Engineer: A glutamate on one strand of the target meets both the backbone and the side chain of a serine in our nanobody. The target is the molecular chaperone Tir from Fulvivirga, possibly just one domain of it.

The target sequence: MDLNAFMQTYAEEIGGEYSEYDSKTSIIIVPLADDRFQTVLGKLKYSPRFDQLSIEFISKVCLYEPKMNLKALLEENANLNHSRFVISDEYIHVEAASFVDSATEEILKEIIQEVANVADEYEYKLTGEDIH

The starting nanobody: EVQLVESGGGLVKPGGSLRLSCAASGFTDDMGFKAWFRQAPGKEREFVSKITSSGSTYYADSVKGRFTISRDNAKNSLYLQMNSLRAEDTAVYYCARVYIEYFDAKLIWGQGTLVTVSS

Structure prediction before any mutation:
């Protein structure tokens, strides 16, 4: 699978935008309801635990602050189908992964939509700001 | 420093036409999509039209068939041709540019240009 080609084609399909970072990493703008949008990074990386090439999707939510209710975020992870909240580099992210060999384009589109919509929803819920 | 400056607003009668322009300066490329939004008195800002970097165009249902977005990349300009204008098109029209910087979408707004549709 050529991840960057898929990302570019899908961004065009949904009326978004595409930017290439390198041969294994790209970013798309995903249009959402109410003229909102969210970025989703797509990255190929080797999974040493499973000895397979993986596709990782990431969207930034907001800066982590100690006052945030992390228990509620962990509980919400159980309600997500493809993705999960994580803390990385002092930011809260929504992340998902799929193995290249088992991935279909339909599933990858579902993952991208979940990651984008959840990250956008929780940016507002955790910050109280509407940042498009 | 990046800037977007709208022009071409004014007073026009119902059924008339106007052409809005948006001049961009300080950008090093033409990446990202470009858009028009509008804000009527007492209402929230709403989407009007966008054109992506690949040239695909999109329109709000309320303006489809009457408005046409276009661009001139050599002049770093975005245009909105507004035909068959109605009273409900009265608003301040804003040019906007959305582009990806690292892992974030960046949104830049112009100052707005007033369009009044009145008999």
């Amino acid at each position: 699978m050529d991840l960057n080609a898929f990302m570019q084609t899908y961004a065009e399909e949904i009326g978004g935008e595409y930017s290439e970072y390198d041969s294994k990493t790209s970013i798309i703008i995903v249009p959402l309801a109410d003229d909102r949008f969210q970025t989703v990074l797509g990255k190929l990386k080797y999974s040493p635990r499973f000895d397979q090439l993986s596709i990782e999707f990431i969207s930034k939510v907001c800066l982590y602050e100690p006052k945030m209710n992390l228990k509620a975020l962990l509980e919400e992870n159980a309600n997500l189908n493809h993705s999960r909240f994580v803390i990385s580099d002092e930011y809260i992210h929504v992340e998902a992964a799929s193995f290249v060999d088992s991935a279909t384009e339909e599933i990858l589109k579902e993952i991208i939509q979940e990651v984008a919509n959840v990250a956008d929803e929780y940016e507002y819920k955790l910050t109280g700001e509407d940042i498009h | 420093e990046v800037q977007l400056v709208e022009s071409g607003g004014g007073l026009v009668k119902p059924g008339g036409s106007l052409r809005l322009s948006c001049a961009a300066s300080g950008f090093t490329d033409d990446m990202g999509f470009k858009a028009w939004f509008r804000q009527a008195p007492g209402k929230e800002r709403e989407f009007v039209s966008k054109i992506t970097s690949s040239g695909s165009t999109y329109y709000a249902d309320s303006v489809k068939g009457r408005f046409t977005i276009s661009r001139d990349n050599a002049k770093n300009s975005l245009y909105l041709q507004m035909n068959s204008l109605r009273a409900e098109d009265t608003a301040v029209y804003y040019c906007a540019r959305v582009y990806i910087e690292y892992f974030d979408a960046k949104l830049i707004w112009g100052q707005g240009t007033l369009v009044t549709v009145s008999s």

Analyst: Every structure and binding effect here is inferred by computation, not observed. Numbering runs sequentially along each chain rather than following an antibody scheme.

Engineer: Take each step against the running best. Does S54→A, in the binder's CDR2, leave binding unchanged?

Analyst: No, predicted binding goes up. Serine only grazes target E12, while alanine settles against it. A methyl group probably suits the glutamate's carbon stem better than a hydroxyl does. A54 is carried forward.

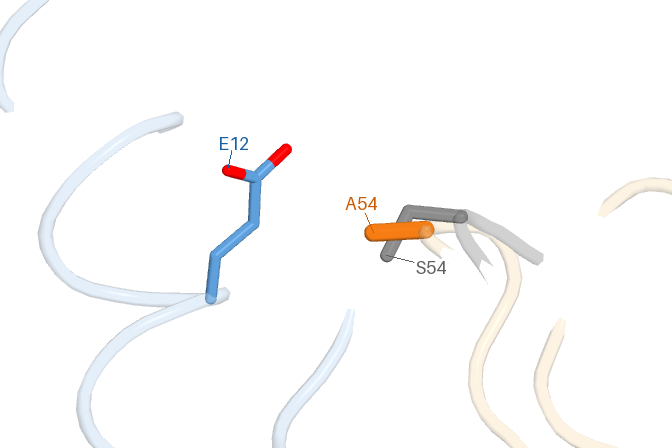
S54→A beside target E12, with the old side chain gray, the new one orange and target residues blue. These views use one predicted model apiece and draw its polar contacts as dashes; the description keeps to bonds found in a majority of the models.

Engineer: Weaker or stronger: the binder with G32→L in CDR1?

Analyst: Weaker, by prediction. Leucine rests against target E17, which glycine hardly reaches, but binder I100 loses target S19. The added bulk may nudge the neighbouring loop. G32 stays.

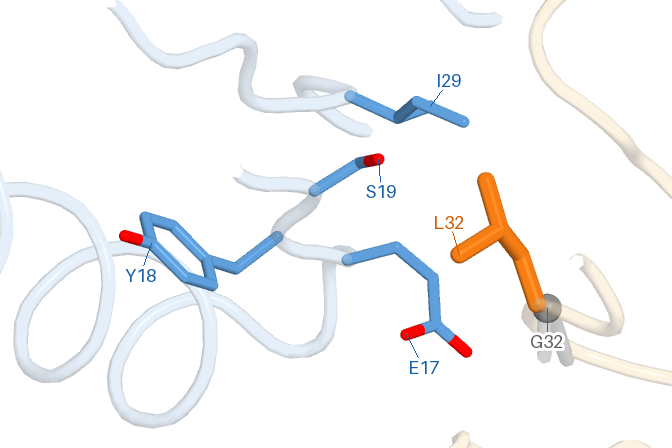
G32→L with target E17, Y18, S19 and I29.

Engineer: I only have budget for variants that improve binding. Does V98→L in CDR3 qualify?

Analyst: It doesn't; modelled binding is about flat. Leucine keeps valine's contact with target F37 and adds E17 and I29. However, binder I100 and A105 lose I29, and binder F103 loses its backbone hydrogen bond to target T39. The changes seem to cancel, and V98 stays.

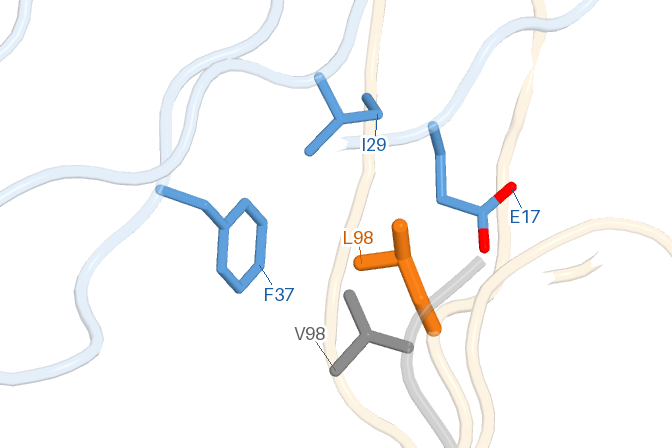
V98→L with target E17, I29 and F37.

Engineer: Does A105→G in CDR3 leave binding unchanged?

Analyst: No, computed binding goes down. Alanine touches target I29 and F37, whereas glycine makes a backbone hydrogen bond to T39. Binder V98 gains I29, but I100 loses target S19 and I27, and F103 loses its T39 bond. The methyl probably both fills space and steadies the loop, so A105 stays.

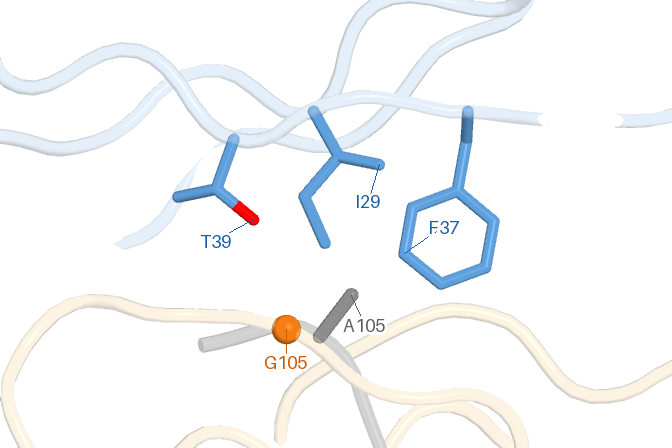
A105→G with target I29, F37 and T39.

Engineer: Weaker or stronger with G32→N?

Analyst: Much weaker, in the prediction. Glycine merely brushes target E17, and the asparagine variant has no reliable pose to inspect. Since leucine also loses, this position may need glycine's small size or backbone freedom.

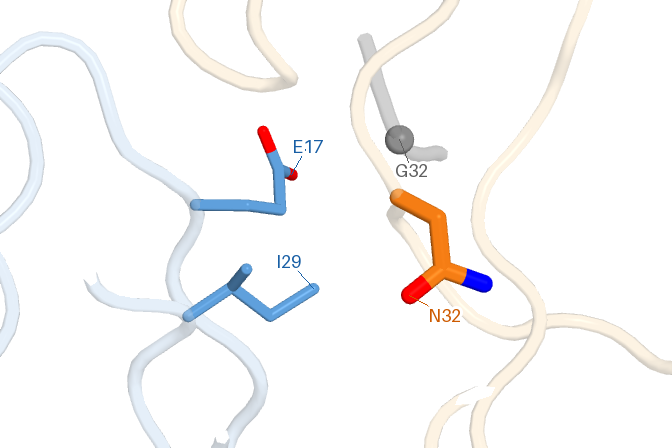
G32→N with target E17 and I29.

Engineer: Does F33→K in CDR1 earn a place in the budget?

Analyst: It doesn't; expected binding falls sharply. Phenylalanine lies against target E17 and makes a backbone hydrogen bond to it. With lysine, no dependable complex emerges. An opposite charge is apparently no replacement for the ring's packing surface.

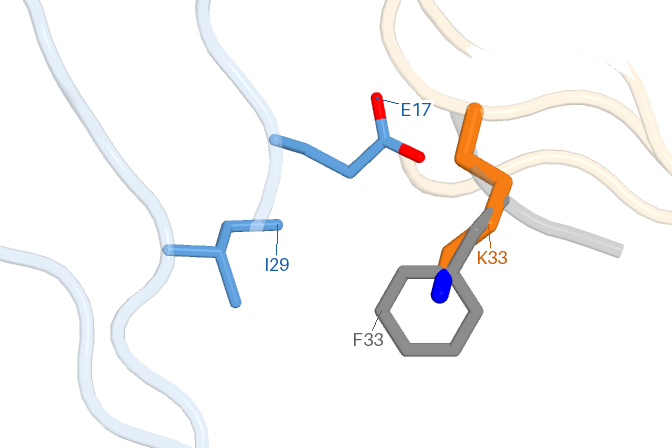
F33→K with target E17 and I29.

Engineer: Is binding unchanged by T52→Y in CDR2?

Analyst: No, it is predicted to drop steeply. Threonine skims target G15, G16 and E17, and the tyrosine variant cannot be placed with confidence. So close to the target's backbone, there is probably no room for a ring. T52 stays.

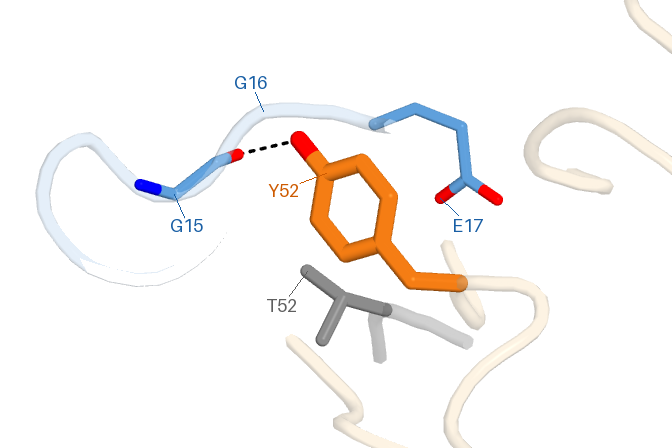
T52→Y with target G15, G16 and E17.

Engineer: Weaker or stronger: the binder with F33→W?

Analyst: Stronger, as modelled. Tryptophan preserves the packing and backbone bond with target E17 and also reaches target F37. Binder V98 gains target I29, though F103 gives up its backbone bond to target T39. The larger ring appears to bridge to the hydrophobic patch. W33 joins A54 in the running best.

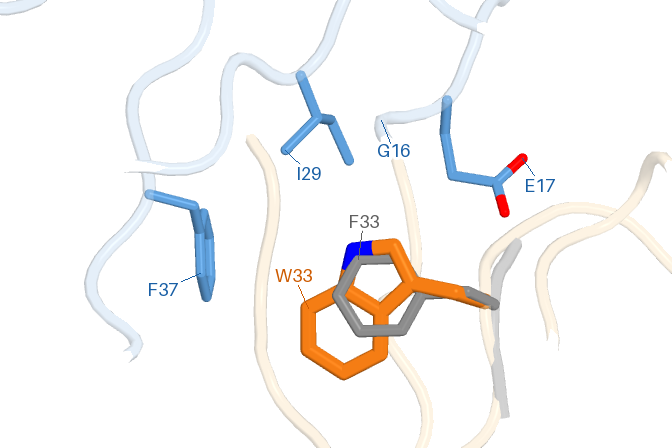
F33→W with target G16, E17, I29 and F37.

Engineer: Does T52→S qualify as an improvement?

Analyst: It doesn't; predicted binding goes far down. In the running best, threonine now sits against target G15, and serine leaves no trustworthy pose. With both a larger and a smaller residue losing, threonine's particular shape seems to matter.

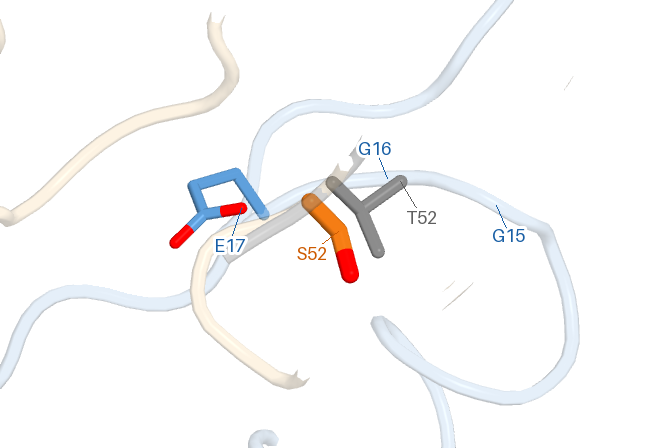
T52→S with target G15, G16 and E17.

Engineer: Does Y58→R in CDR2 leave binding unchanged?

Analyst: No, computed binding falls a long way. Tyrosine covers target G15, while arginine forms a salt bridge with target D35. Binder Y102 gains target Y21, but binder T52, F103 and A105 lose target G15, I27 and F37, respectively. The charge pair apparently cannot repay that much packing.

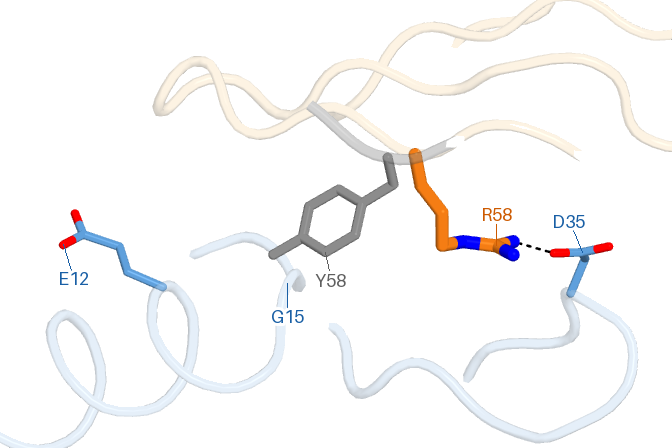
Y58→R with target E12, G15 and D35.

Engineer: Weaker or stronger with A54→N?

Analyst: Far weaker, by prediction. Alanine fits against target E12, and asparagine yields no convincing pose. Both polar residues rank below alanine here, which suggests a preference for something small and nonpolar. A54 stays.

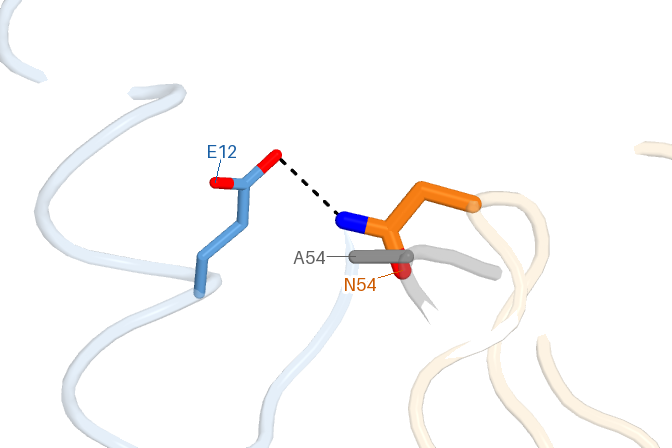
A54→N with target E12.

Engineer: Is Y58→V worth budgeting for?

Analyst: It isn't; expected binding drops heavily, and the binder's placement becomes uncertain. Glycine leaves the backbone exposed, so target G15 plausibly suits tyrosine's flat ring, which neither valine nor arginine supplies. Y58 stays.

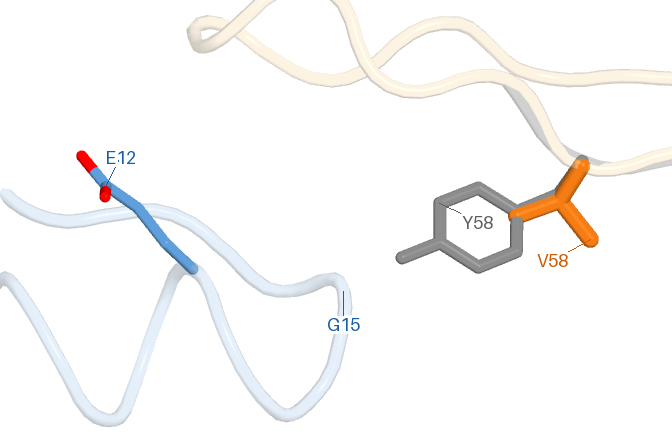
Y58→V laid onto the earlier design's pose, with target E12 and G15.

Engineer: Does I100→L in CDR3 leave binding unchanged?

Analyst: No, predicted binding goes up greatly. Isoleucine contacts target S19 and I29, while leucine contacts I27 and I29, a wholly hydrophobic pair. Binder M31 gains target E17, and W33 gains target G16 and P31, although framework F47 loses target D35. Moving the side chain's branch outward may let CDR1 seat more closely too. L100 is carried forward.

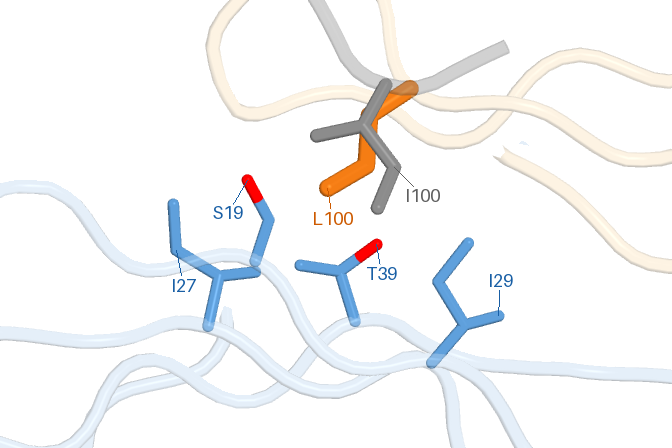
I100→L with target S19, I27, I29 and T39.

Engineer: Weaker or stronger: this binder with W33→F?

Analyst: Much weaker, as computed. Tryptophan now spans target G16, E17, I29, P31 and F37, whereas phenylalanine retains only the E17 packing and backbone bond. Binder M31, T52 and A54 also lose target E17, G15 and E12, respectively. The larger ring seems to anchor both CDR1 and CDR2, and it stays.

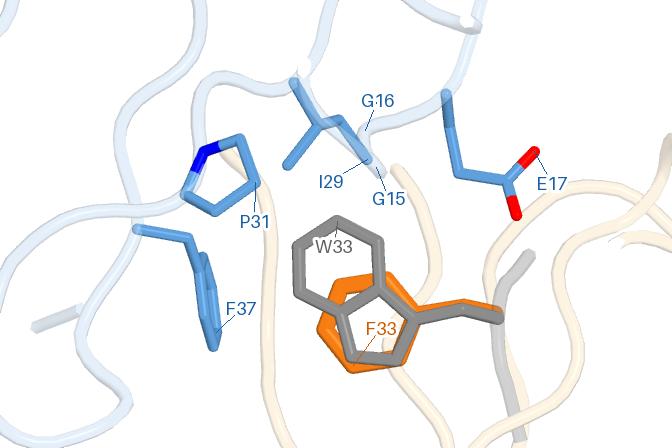
W33→F with target G15, G16, E17, I29, P31 and F37.

Engineer: Does V98→L qualify on the present running best?

Analyst: It doesn't; modelled binding falls sharply. Valine nestles against target I29 and F37, and leucine gives no reliable pose. The same substitution is roughly neutral before W33 and L100 arrive, so they may use up the spare room, though neither can be singled out.

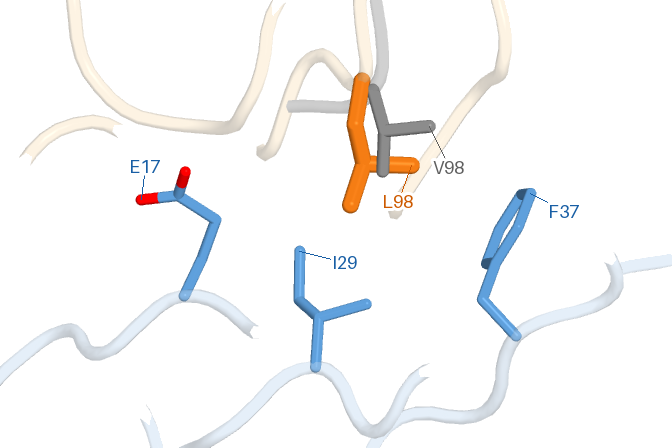
V98→L laid onto the earlier design's pose, with target E17, I29 and F37.

Engineer: Does Y99→F in CDR3 leave binding unchanged?

Analyst: Yes, about unchanged in the prediction. Tyrosine scarcely reaches target I29, and phenylalanine has no consistent target contact, so the hydroxyl probably contributes little. Y99 stays.

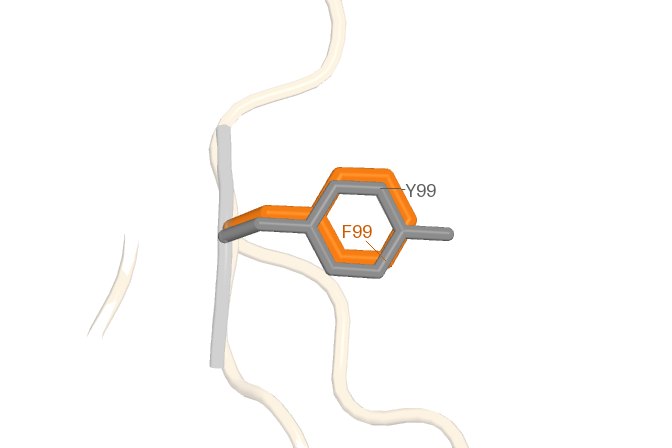
Y99→F, with no target residue close enough to be drawn.

Engineer: Which variant ranks highest overall?

Analyst: The one combining S54→A, F33→W and I100→L. Its predicted binding is far better than the starting design's, and its interface is modelled with confidence.

Its sequence: EVQLVESGGGLVKPGGSLRLSCAASGFTDDMGWKAWFRQAPGKEREFVSKITSAGSTYYADSVKGRFTISRDNAKNSLYLQMNSLRAEDTAVYYCARVYLEYFDAKLIWGQGTLVTVSS

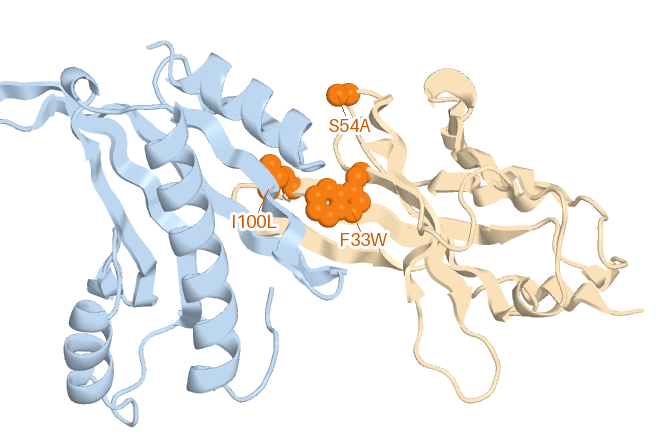
The whole final complex, target pale blue and binder pale orange, with side chains that differ from the start as orange spheres.

Engineer: What does this target want from a binder?

Analyst: The predictions favor closely fitted hydrophobic packing over target I27, I29 and F37. On the binder, that means tryptophan at 33, leucine at 100, compact valine at 98 and alanine at 105, with F103 extending the cover to target Y21 and L41. Along the target's E12 to E17 stretch, they favor glycine at 32, threonine at 52, alanine at 54 and tyrosine at 58.

Polar contacts complete the modelled interface: binder S53 and the W33 backbone bond to target E17, binder K50 bonds to the target's G15 backbone, and binder D104 pairs with target K60. No step tests K50, S53 or D104 directly.

The predictions argue against adding bulk at 32, 52 or 98, trimming 33, 52, 58 or 105, and putting polar side chains at 54. They also disfavor trading the rings at 33 and 58 for positive charges, even with acidic target residues nearby.